# Mutating a nanobody against a Vibrio AAA+ ATPase domain-containing protein

The target is an AAA+ ATPase domain-containing protein from Vibrio.

Target sequence: MIILNAIAFDSSHIHWDRFSKPTETKQIEFEFKPGVNVVIGHNGAGKSTLLKSVREYLFGKSKPNGIRISSTKSDDKEMVYFFMSEDNIPSLNLNQITPFDQNFMHKTVYWMDRKEMSSGMNTNAMLKEAEKLSKEASLVFFDEPEQALDAKAMIQLQKMIKKIAKHSQVVLVTHHPALILMKGVNIIEINKEQPYLDDVKTLVSGLM

Starting nanobody, numbered sequentially along the chain: EVQLVESGGGLVQAGGSLRLSCVASGINIGKVIMAWYRQPPGNERDWVATIVGRRIKYADSVKGRFTVSRDNAKNTLYLQMNSLEPEDTATYYCWDGAFNIWGQGTLVTVSS

Predicted complex (target, then binder):
Amino acid sequence: MIILNAIAFDSSHIHWDRFSKPTETKQIEFEFKPGVNVVIGHNGAGKSTLLKSVREYLFGKSKPNGIRISSTKSDDKEMVYFFMSEDNIPSLNLNQITPFDQNFMHKTVYWMDRKEMSSGMNTNAMLKEAEKLSKEASLVFFDEPEQALDAKAMIQLQKMIKKIAKHSQVVLVTHHPALILMKGVNIIEINKEQPYLDDVKTLVSGLM
Amino acid sequence: EVQLVESGGGLVQAGGSLRLSCVASGINIGKVIMAWYRQPPGNERDWVATIVGRRIKYADSVKGRFTVSRDNAKNTLYLQMNSLEPEDTATYYCWDGAFNIWGQGTLVTVSS
Repeated sequence: MIILNAIAFDSSHIHWDRFSKPTETKQIEFEFKPGVNVVIGHNGAGKSTLLKSVREYLFGKSKPNGIRISSTKSDDKEMVYFFMSEDNIPSLNLNQITPFDQNFMHKTVYWMDRKEMSSGMNTNAMLKEAEKLSKEASLVFFDEPEQALDAKAMIQLQKMIKKIAKHSQVVLVTHHPALILMKGVNIIEINKEQPYLDDVKTLVSGLM
Repeated sequence: EVQLVESGGGLVQAGGSLRLSCVASGINIGKVIMAWYRQPPGNERDWVATIVGRRIKYADSVKGRFTVSRDNAKNTLYLQMNSLEPEDTATYYCWDGAFNIWGQGTLVTVSS
């Protein structure tokens, strides 16, 4: 599969108007690095639209207009995972991890929230499974994985992202300061003229 | 825009065989992870089998009896079910891992 180098959009793209962008902009471009890339911006800036546009490009029936992806081919990995926010999940067996499990994030949130994992699933087993899944993937997307997590669960989420990043490029959409301010991440501002990172730093400095 | 439509379910006696089909639109099934799940009456959806690229994995309960195949030209996923047992009675769902879309399911009933 692929590792992302850059993604560019122009005004012919169907979702062009959903991106916050500098005044009089005719093209927007996002650059990615190995490891963890954290996409940030205010609400409605287009963070999830970026992830959804990549998914449509890679797996849709036809390639959309007005999007270009620069990428490097990964020789031995066949997967790209999308751990997207879901409004509704059918009655899945949440205690079962399946090969190439695309519902793993939902199961992880479920286990973290309940604090009483099944006898076959604990924090260490969860982290081991996340790393195992990442070995099959060149690229992993997270769309706001922090929803409804307490501080203890956030620490576990950070550990899981770091383990996945050992084997896969990670692209993470988030508002949460604990994910944005992780050491060693590449910050991607949706609109560089409306930087969200400064707001996050201001908020955190007021807490210290 | 992504849609999955299952067919081929029905009533069959134990020991019999059925072939399920899942016709996809809006995606290229040759490029995505696809899976079969089943939901026994009154229970959760259980994983049956997954296909990605040329790699296929099966749940232990169906291994050796069920076979997944794919026809990229018809954009169709198949589940061949042999040696059916009453415990195989369920609604069978096709699932796409790129867009997380489910079909509406097809009912398989295995009578003893």

All structures and outcomes here come from computer prediction, so real binding may differ.

## Round 1: Ile33 to Leu and Phe99 to Leu

It seems from the prediction that this variant binds less strongly than its parent, the best design so far. In the parent, CDR1's Ile33 rests against target Met79 and Phe100, while CDR3's Phe99 lies along target Arg55, Glu56 and Phe59. Both leucines stay hydrophobic, but the variant cannot be placed reliably, so shape may matter too.

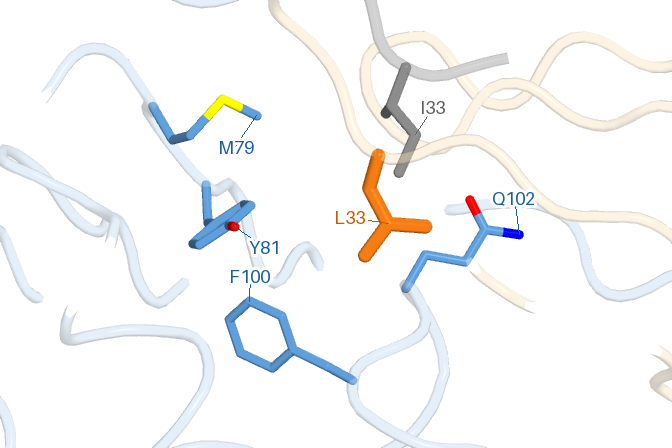
Ile33 to Leu near target Met79, Tyr81 and Phe100, with the old side chain gray, the new one orange and target residues blue. Each close-up shows one of several predicted models, with close polar atoms joined by dashes; the text goes by what most predictions agree on, which may be fewer bonds.

## Round 2: Gly26 to Leu and Lys57 to Asn

Here the two mutations diminish predicted binding. Gly26 in CDR1 shares a backbone hydrogen bond with target Lys61, and Lys57 in CDR2 leans on target Pro99. Leucine restricts a flexible backbone and asparagine has less reach than lysine, but with the pose uncertain, neither can be singled out.

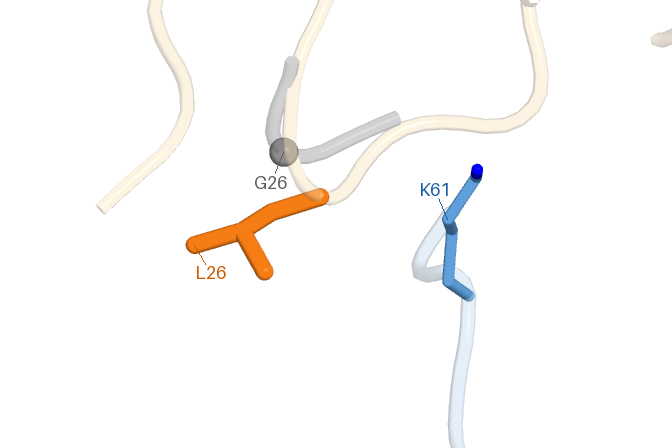
Gly26 to Leu beside target Lys61.

## Round 3: Arg55 to Lys and Gly97 to Val

This pair is predicted to reduce affinity sharply. The nanobody's Arg55, in CDR2, touches target Phe100 and forms a salt bridge with target Glu136, while Gly97 in CDR3 only grazes target Gln102. No dependable pose emerges. Lysine keeps the charge, so suspicion leans toward putting a branched hydrophobic residue in glycine's place.

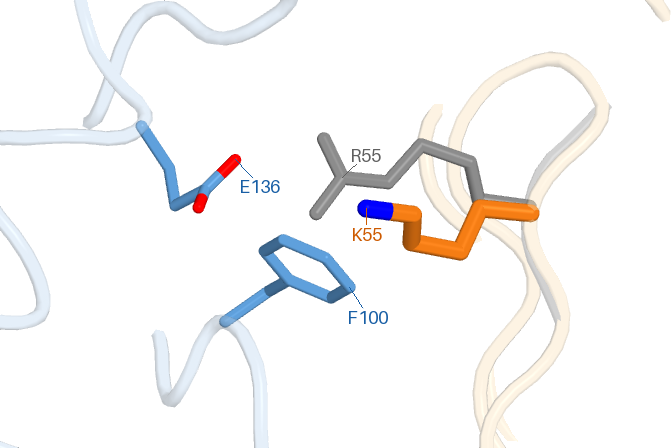
Arg55 to Lys near target Phe100 and Glu136, with the variant laid onto the parent's pose.

## Round 4: Gly26 to Trp and Thr50 to Phe

I'd call this pair a heavy loser for predicted binding. Gly26 meets target Lys61 through its backbone, and Thr50 in CDR2 just reaches target Pro99 and Phe100. Large rings may crowd either site, though the variant's placement is too doubtful to tell.

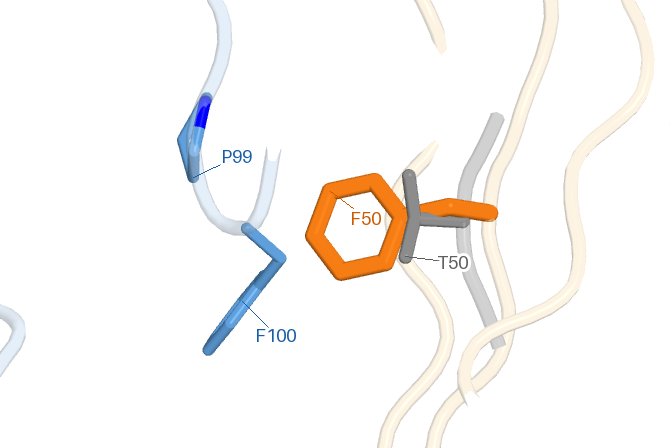
Thr50 to Phe beside target Pro99 and Phe100.

## Round 5: Trp95 to Asn and Phe99 to Glu

The computed affinity of this variant comes out far behind the parent's. CDR3 loses the Trp95 ring that lies against target Gln102, along with the Phe99 ring. Glutamate at 99 would also bring negative charge toward target Glu56. Both are plausible costs, but there is no trustworthy pose to check.

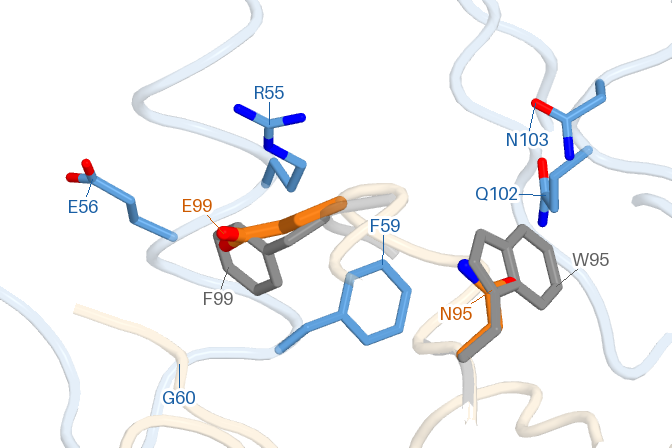
Phe99 to Glu and Trp95 to Asn near target Arg55, Glu56, Phe59 and Gln102, overlaid on the parent's pose.

## Round 6: Thr50 to Val and Gly97 to Asp

It seems this variant binds far less strongly in the model. Both original residues touch the target only lightly, and the variant finds no convincing position. Valine nearly matches threonine in shape, so the new charge at 97 is the likelier problem, although losing the hydroxyl could matter.

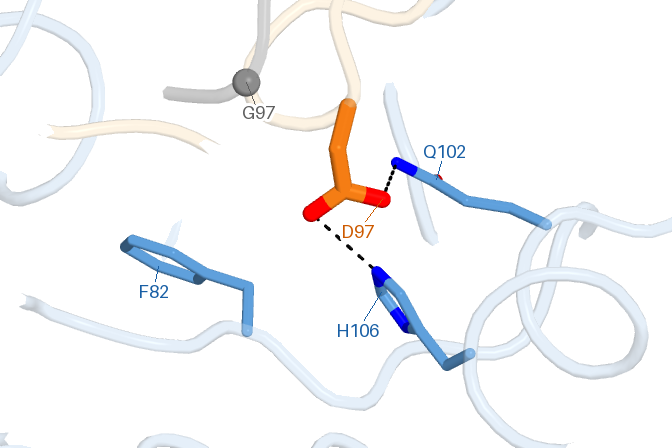
Gly97 to Asp near target Phe82, Gln102 and His106.

## Round 7: Arg55 to Val and Ala98 to His

Here predicted binding is essentially unaffected. Val55 gives up the salt bridge and only brushes target Glu136. In CDR3, His98 keeps alanine's contact with target Phe59, reaches target Phe82 and hydrogen-bonds to the backbone of target Val80, while its own backbone bonds to target Arg55. Gains and losses may cancel, so the parent stays.

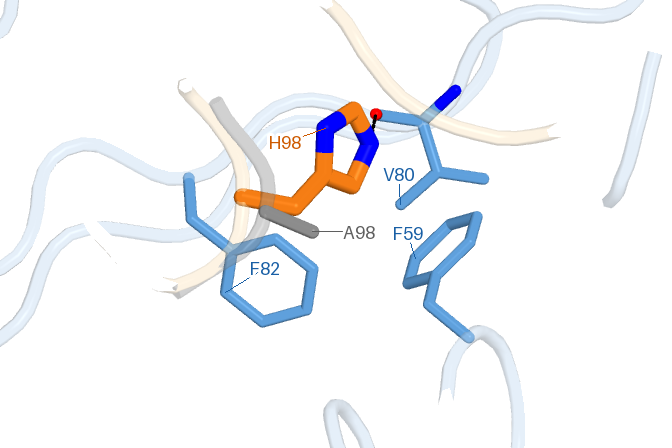
Ala98 to His among target Phe59, Val80 and Phe82.

## Round 8: Gly97 to Ala and Phe99 to His

These mutations are predicted to reduce affinity greatly. Alanine adds just a methyl near target Gln102, and histidine offers target Arg55, Glu56 and Phe59 a smaller, more polar ring. The binding mode becomes unclear, leaving the size of the loss unexplained.

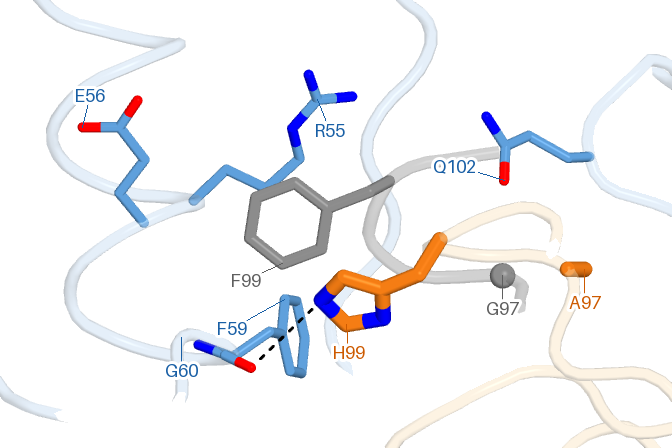
Phe99 to His and Gly97 to Ala near target Arg55, Glu56, Phe59 and Gln102.

## Round 9: Gly97 to Asn and Phe99 to Arg

I'd call this pair neutral for predicted binding. Asn97 hydrogen-bonds to the backbone of target Phe100, and its own backbone bonds to target Gln102. Arg99 stays against target Arg55 and forms a salt bridge with target Glu56, but loses target Phe59. Polar gains may offset the missing aromatic contact, and the parent is kept.

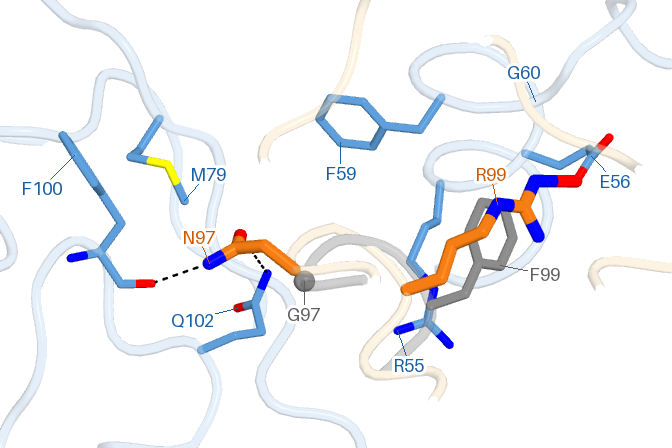
Phe99 to Arg and Gly97 to Asn with target Arg55, Glu56, Phe59, Phe100 and Gln102.

## Round 10: Gly26 to Gln and Ile27 to Gln

This variant's modelled affinity comes out even with the parent's. Gln26 retains the backbone bond to target Lys61, and the nanobody's Ser25 gains one. Gln27, like the isoleucine, only skims the target around Phe59 and Lys61. This CDR1 edge seems to bind mainly through backbone, and neither mutation is adopted.

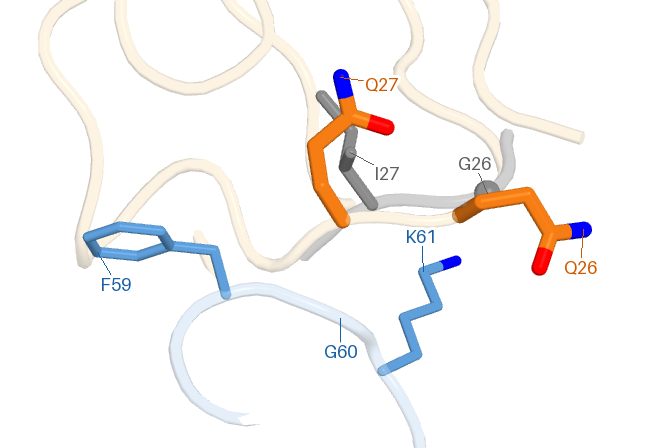
Gly26 to Gln and Ile27 to Gln beside target Phe59, Gly60 and Lys61.

## Round 11: Ile33 to Phe and Phe99 to Arg

It seems this variant binds much less strongly than the parent, as modelled. Its pose is unresolved. Arg99 was tolerated in round 9, so the ring at 33 may be too bulky for isoleucine's place against target Met79 and Phe100. Alternatively, Arg99 may need Asn97 alongside it.

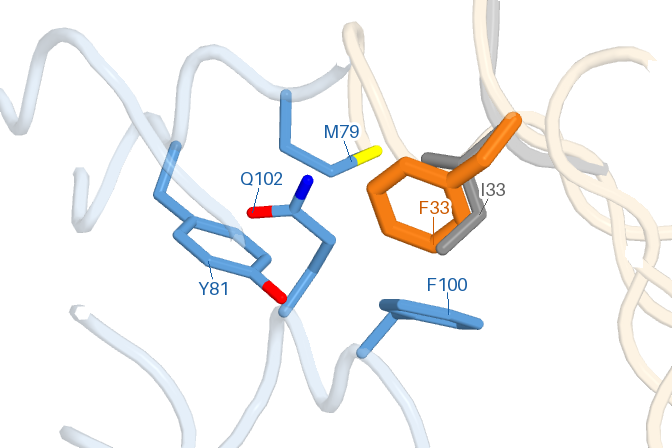
Ile33 to Phe near target Met79, Tyr81 and Phe100, overlaid on the parent's pose.

## Round 12: Ala98 to Phe and Phe99 to Arg

Here predicted binding is greatly diminished, and the nanobody cannot be reliably positioned. Ala98 sits against target Phe59, where histidine was accommodated, but phenylalanine is larger and cannot make histidine's side-chain hydrogen bond. Arg99 again lacks Asn97, so either mutation could be responsible.

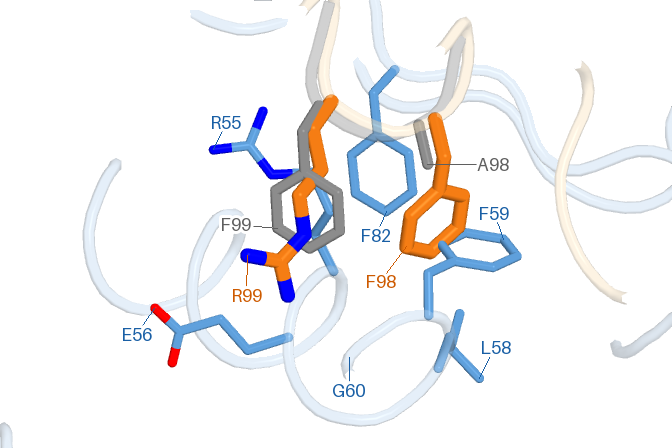
Ala98 to Phe and Phe99 to Arg near target Arg55, Glu56, Phe59 and Phe82, overlaid on the parent's pose.

## Round 13: Val52 to Ile and Lys57 to Glu

This CDR2 pair is predicted to preserve affinity. Ile52 keeps target Phe100 and reaches target Glu136, but both it and Ile33 lose target Met79. Glu57 still touches target Pro99 and forms a salt bridge with target Lys132, while approaching the like charge of target Glu129. These trades appear to balance, and the parent stands.

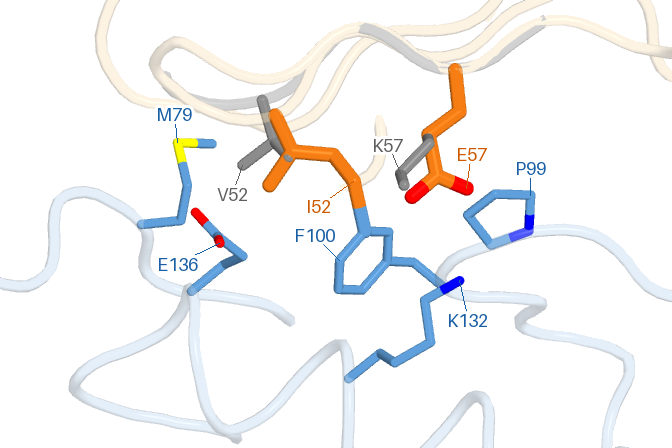
Val52 to Ile and Lys57 to Glu with target Met79, Pro99, Phe100, Lys132 and Glu136, the parent laid onto the new pose.

## Round 14: Gly97 to Asn and Phe99 to Tyr

I'd call this pair a winner for predicted binding, and it becomes the parent. Where glycine hardly made contact, Asn97 lies against target Tyr81 and hydrogen-bonds to the backbone of target Phe82. Tyr99 loses target Phe59 but keeps target Arg55 and hydrogen-bonds to target Glu56. The nanobody's Lys57 gains a salt bridge with target Glu136, and Ala98 a backbone bond to target Arg55.

Round 9 differs only at 99, so alongside Asn97, tyrosine is favored over arginine, perhaps because it combines a ring with a hydrogen-bond donor.

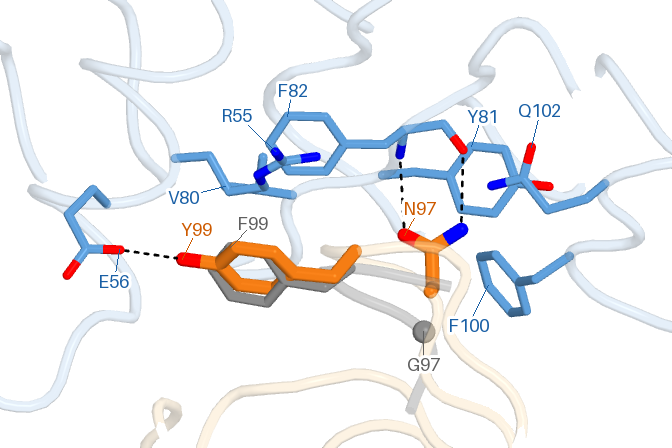
Phe99 to Tyr and Gly97 to Asn with target Arg55, Glu56, Tyr81 and Phe82.

## Round 15: Asn28 to Lys and Ile33 to Asp

The predicted affinity falls far behind the new parent's. In that parent, CDR1's Asn28 shares a backbone hydrogen bond with target Phe59, and Ile33 nestles against target Met79, Tyr81 and Phe100. Burying aspartate in this hydrophobic patch is probably costly, although the uncertain pose leaves lysine's part unknown.

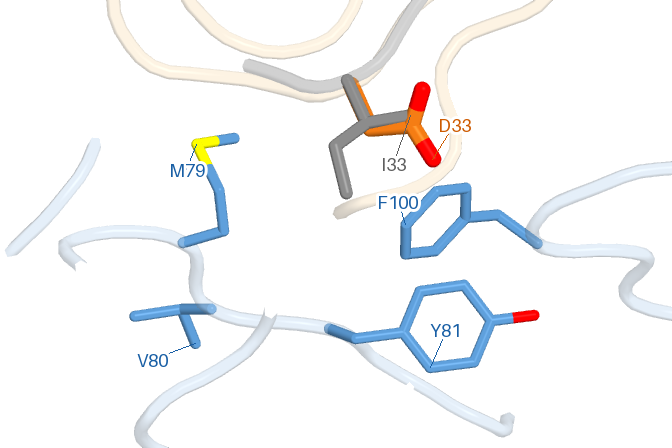
Ile33 to Asp near target Met79, Tyr81 and Phe100, overlaid on the parent's pose.

## Round 16: Gly26 to Asn and Ile33 to Val

It seems from the prediction that this variant binds more strongly than the parent, and both mutations are kept. Asn26 only brushes target Gly60 and Lys61, as glycine does in this parent. Val33 keeps target Met79 and Tyr81 but releases target Phe100, and Asn97 gains a hydrogen bond to target Tyr81. The smaller valine may let Tyr81 settle against CDR3, though neither mutation is tested alone.

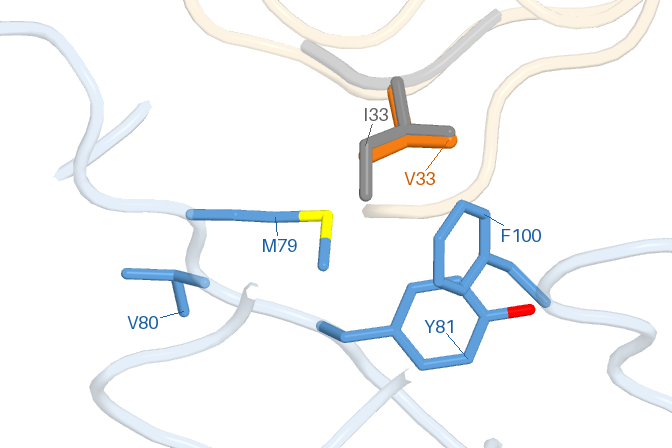
Ile33 to Val with target Met79, Val80, Tyr81 and Phe100.

## The resulting design

The best design overall carries Asn26, Val33, Asn97 and Tyr99. It is predicted to bind far better than the starting nanobody, with moderate confidence in its interface.

Final sequence: EVQLVESGGGLVQAGGSLRLSCVASNINIGKVVMAWYRQPPGNERDWVATIVGRRIKYADSVKGRFTVSRDNAKNTLYLQMNSLEPEDTATYYCWDNAYNIWGQGTLVTVSS

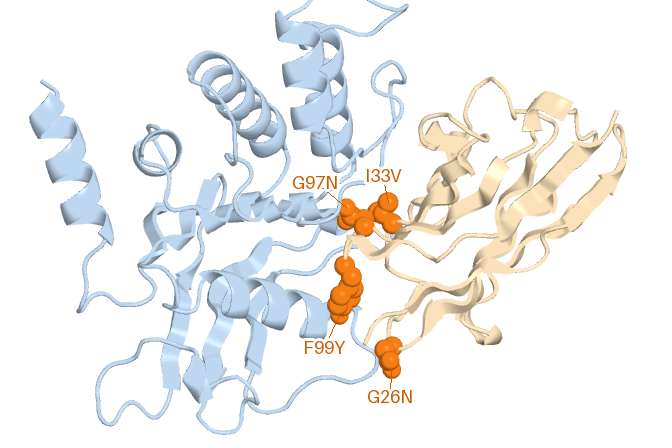
The final complex, with the target pale blue, the nanobody pale orange and the side chains that differ from the start as orange spheres.

## What this target wants

The predictions favor a compact, beta-branched hydrophobic residue at nanobody position 33, facing target Met79 and Tyr81. In CDR3 they favor asparagine at 97, bonding to the target's Tyr81–Phe82 strand, and tyrosine at 99, engaging target Arg55 and Glu56. Alanine fits at 98 against target Phe59, while position 26 accepts glycine or an amide side chain.

In CDR2, Val52 covers target Met79 and Phe100. The nanobody's Arg55 and Lys57 pair with target Glu136, though each is replaceable in some combination. Framework residues Tyr37, Glu44 to Trp47 and Trp102 hold the target loop from Pro90 to Pro99 and are never varied.

The predictions disfavor variants with Leu, Phe or Asp at 33, Ala, Val or Asp at 97, Leu, Glu or His at 99, and large hydrophobic residues at 26. Because every mutation comes with a partner, these warnings are patterns rather than isolated effects.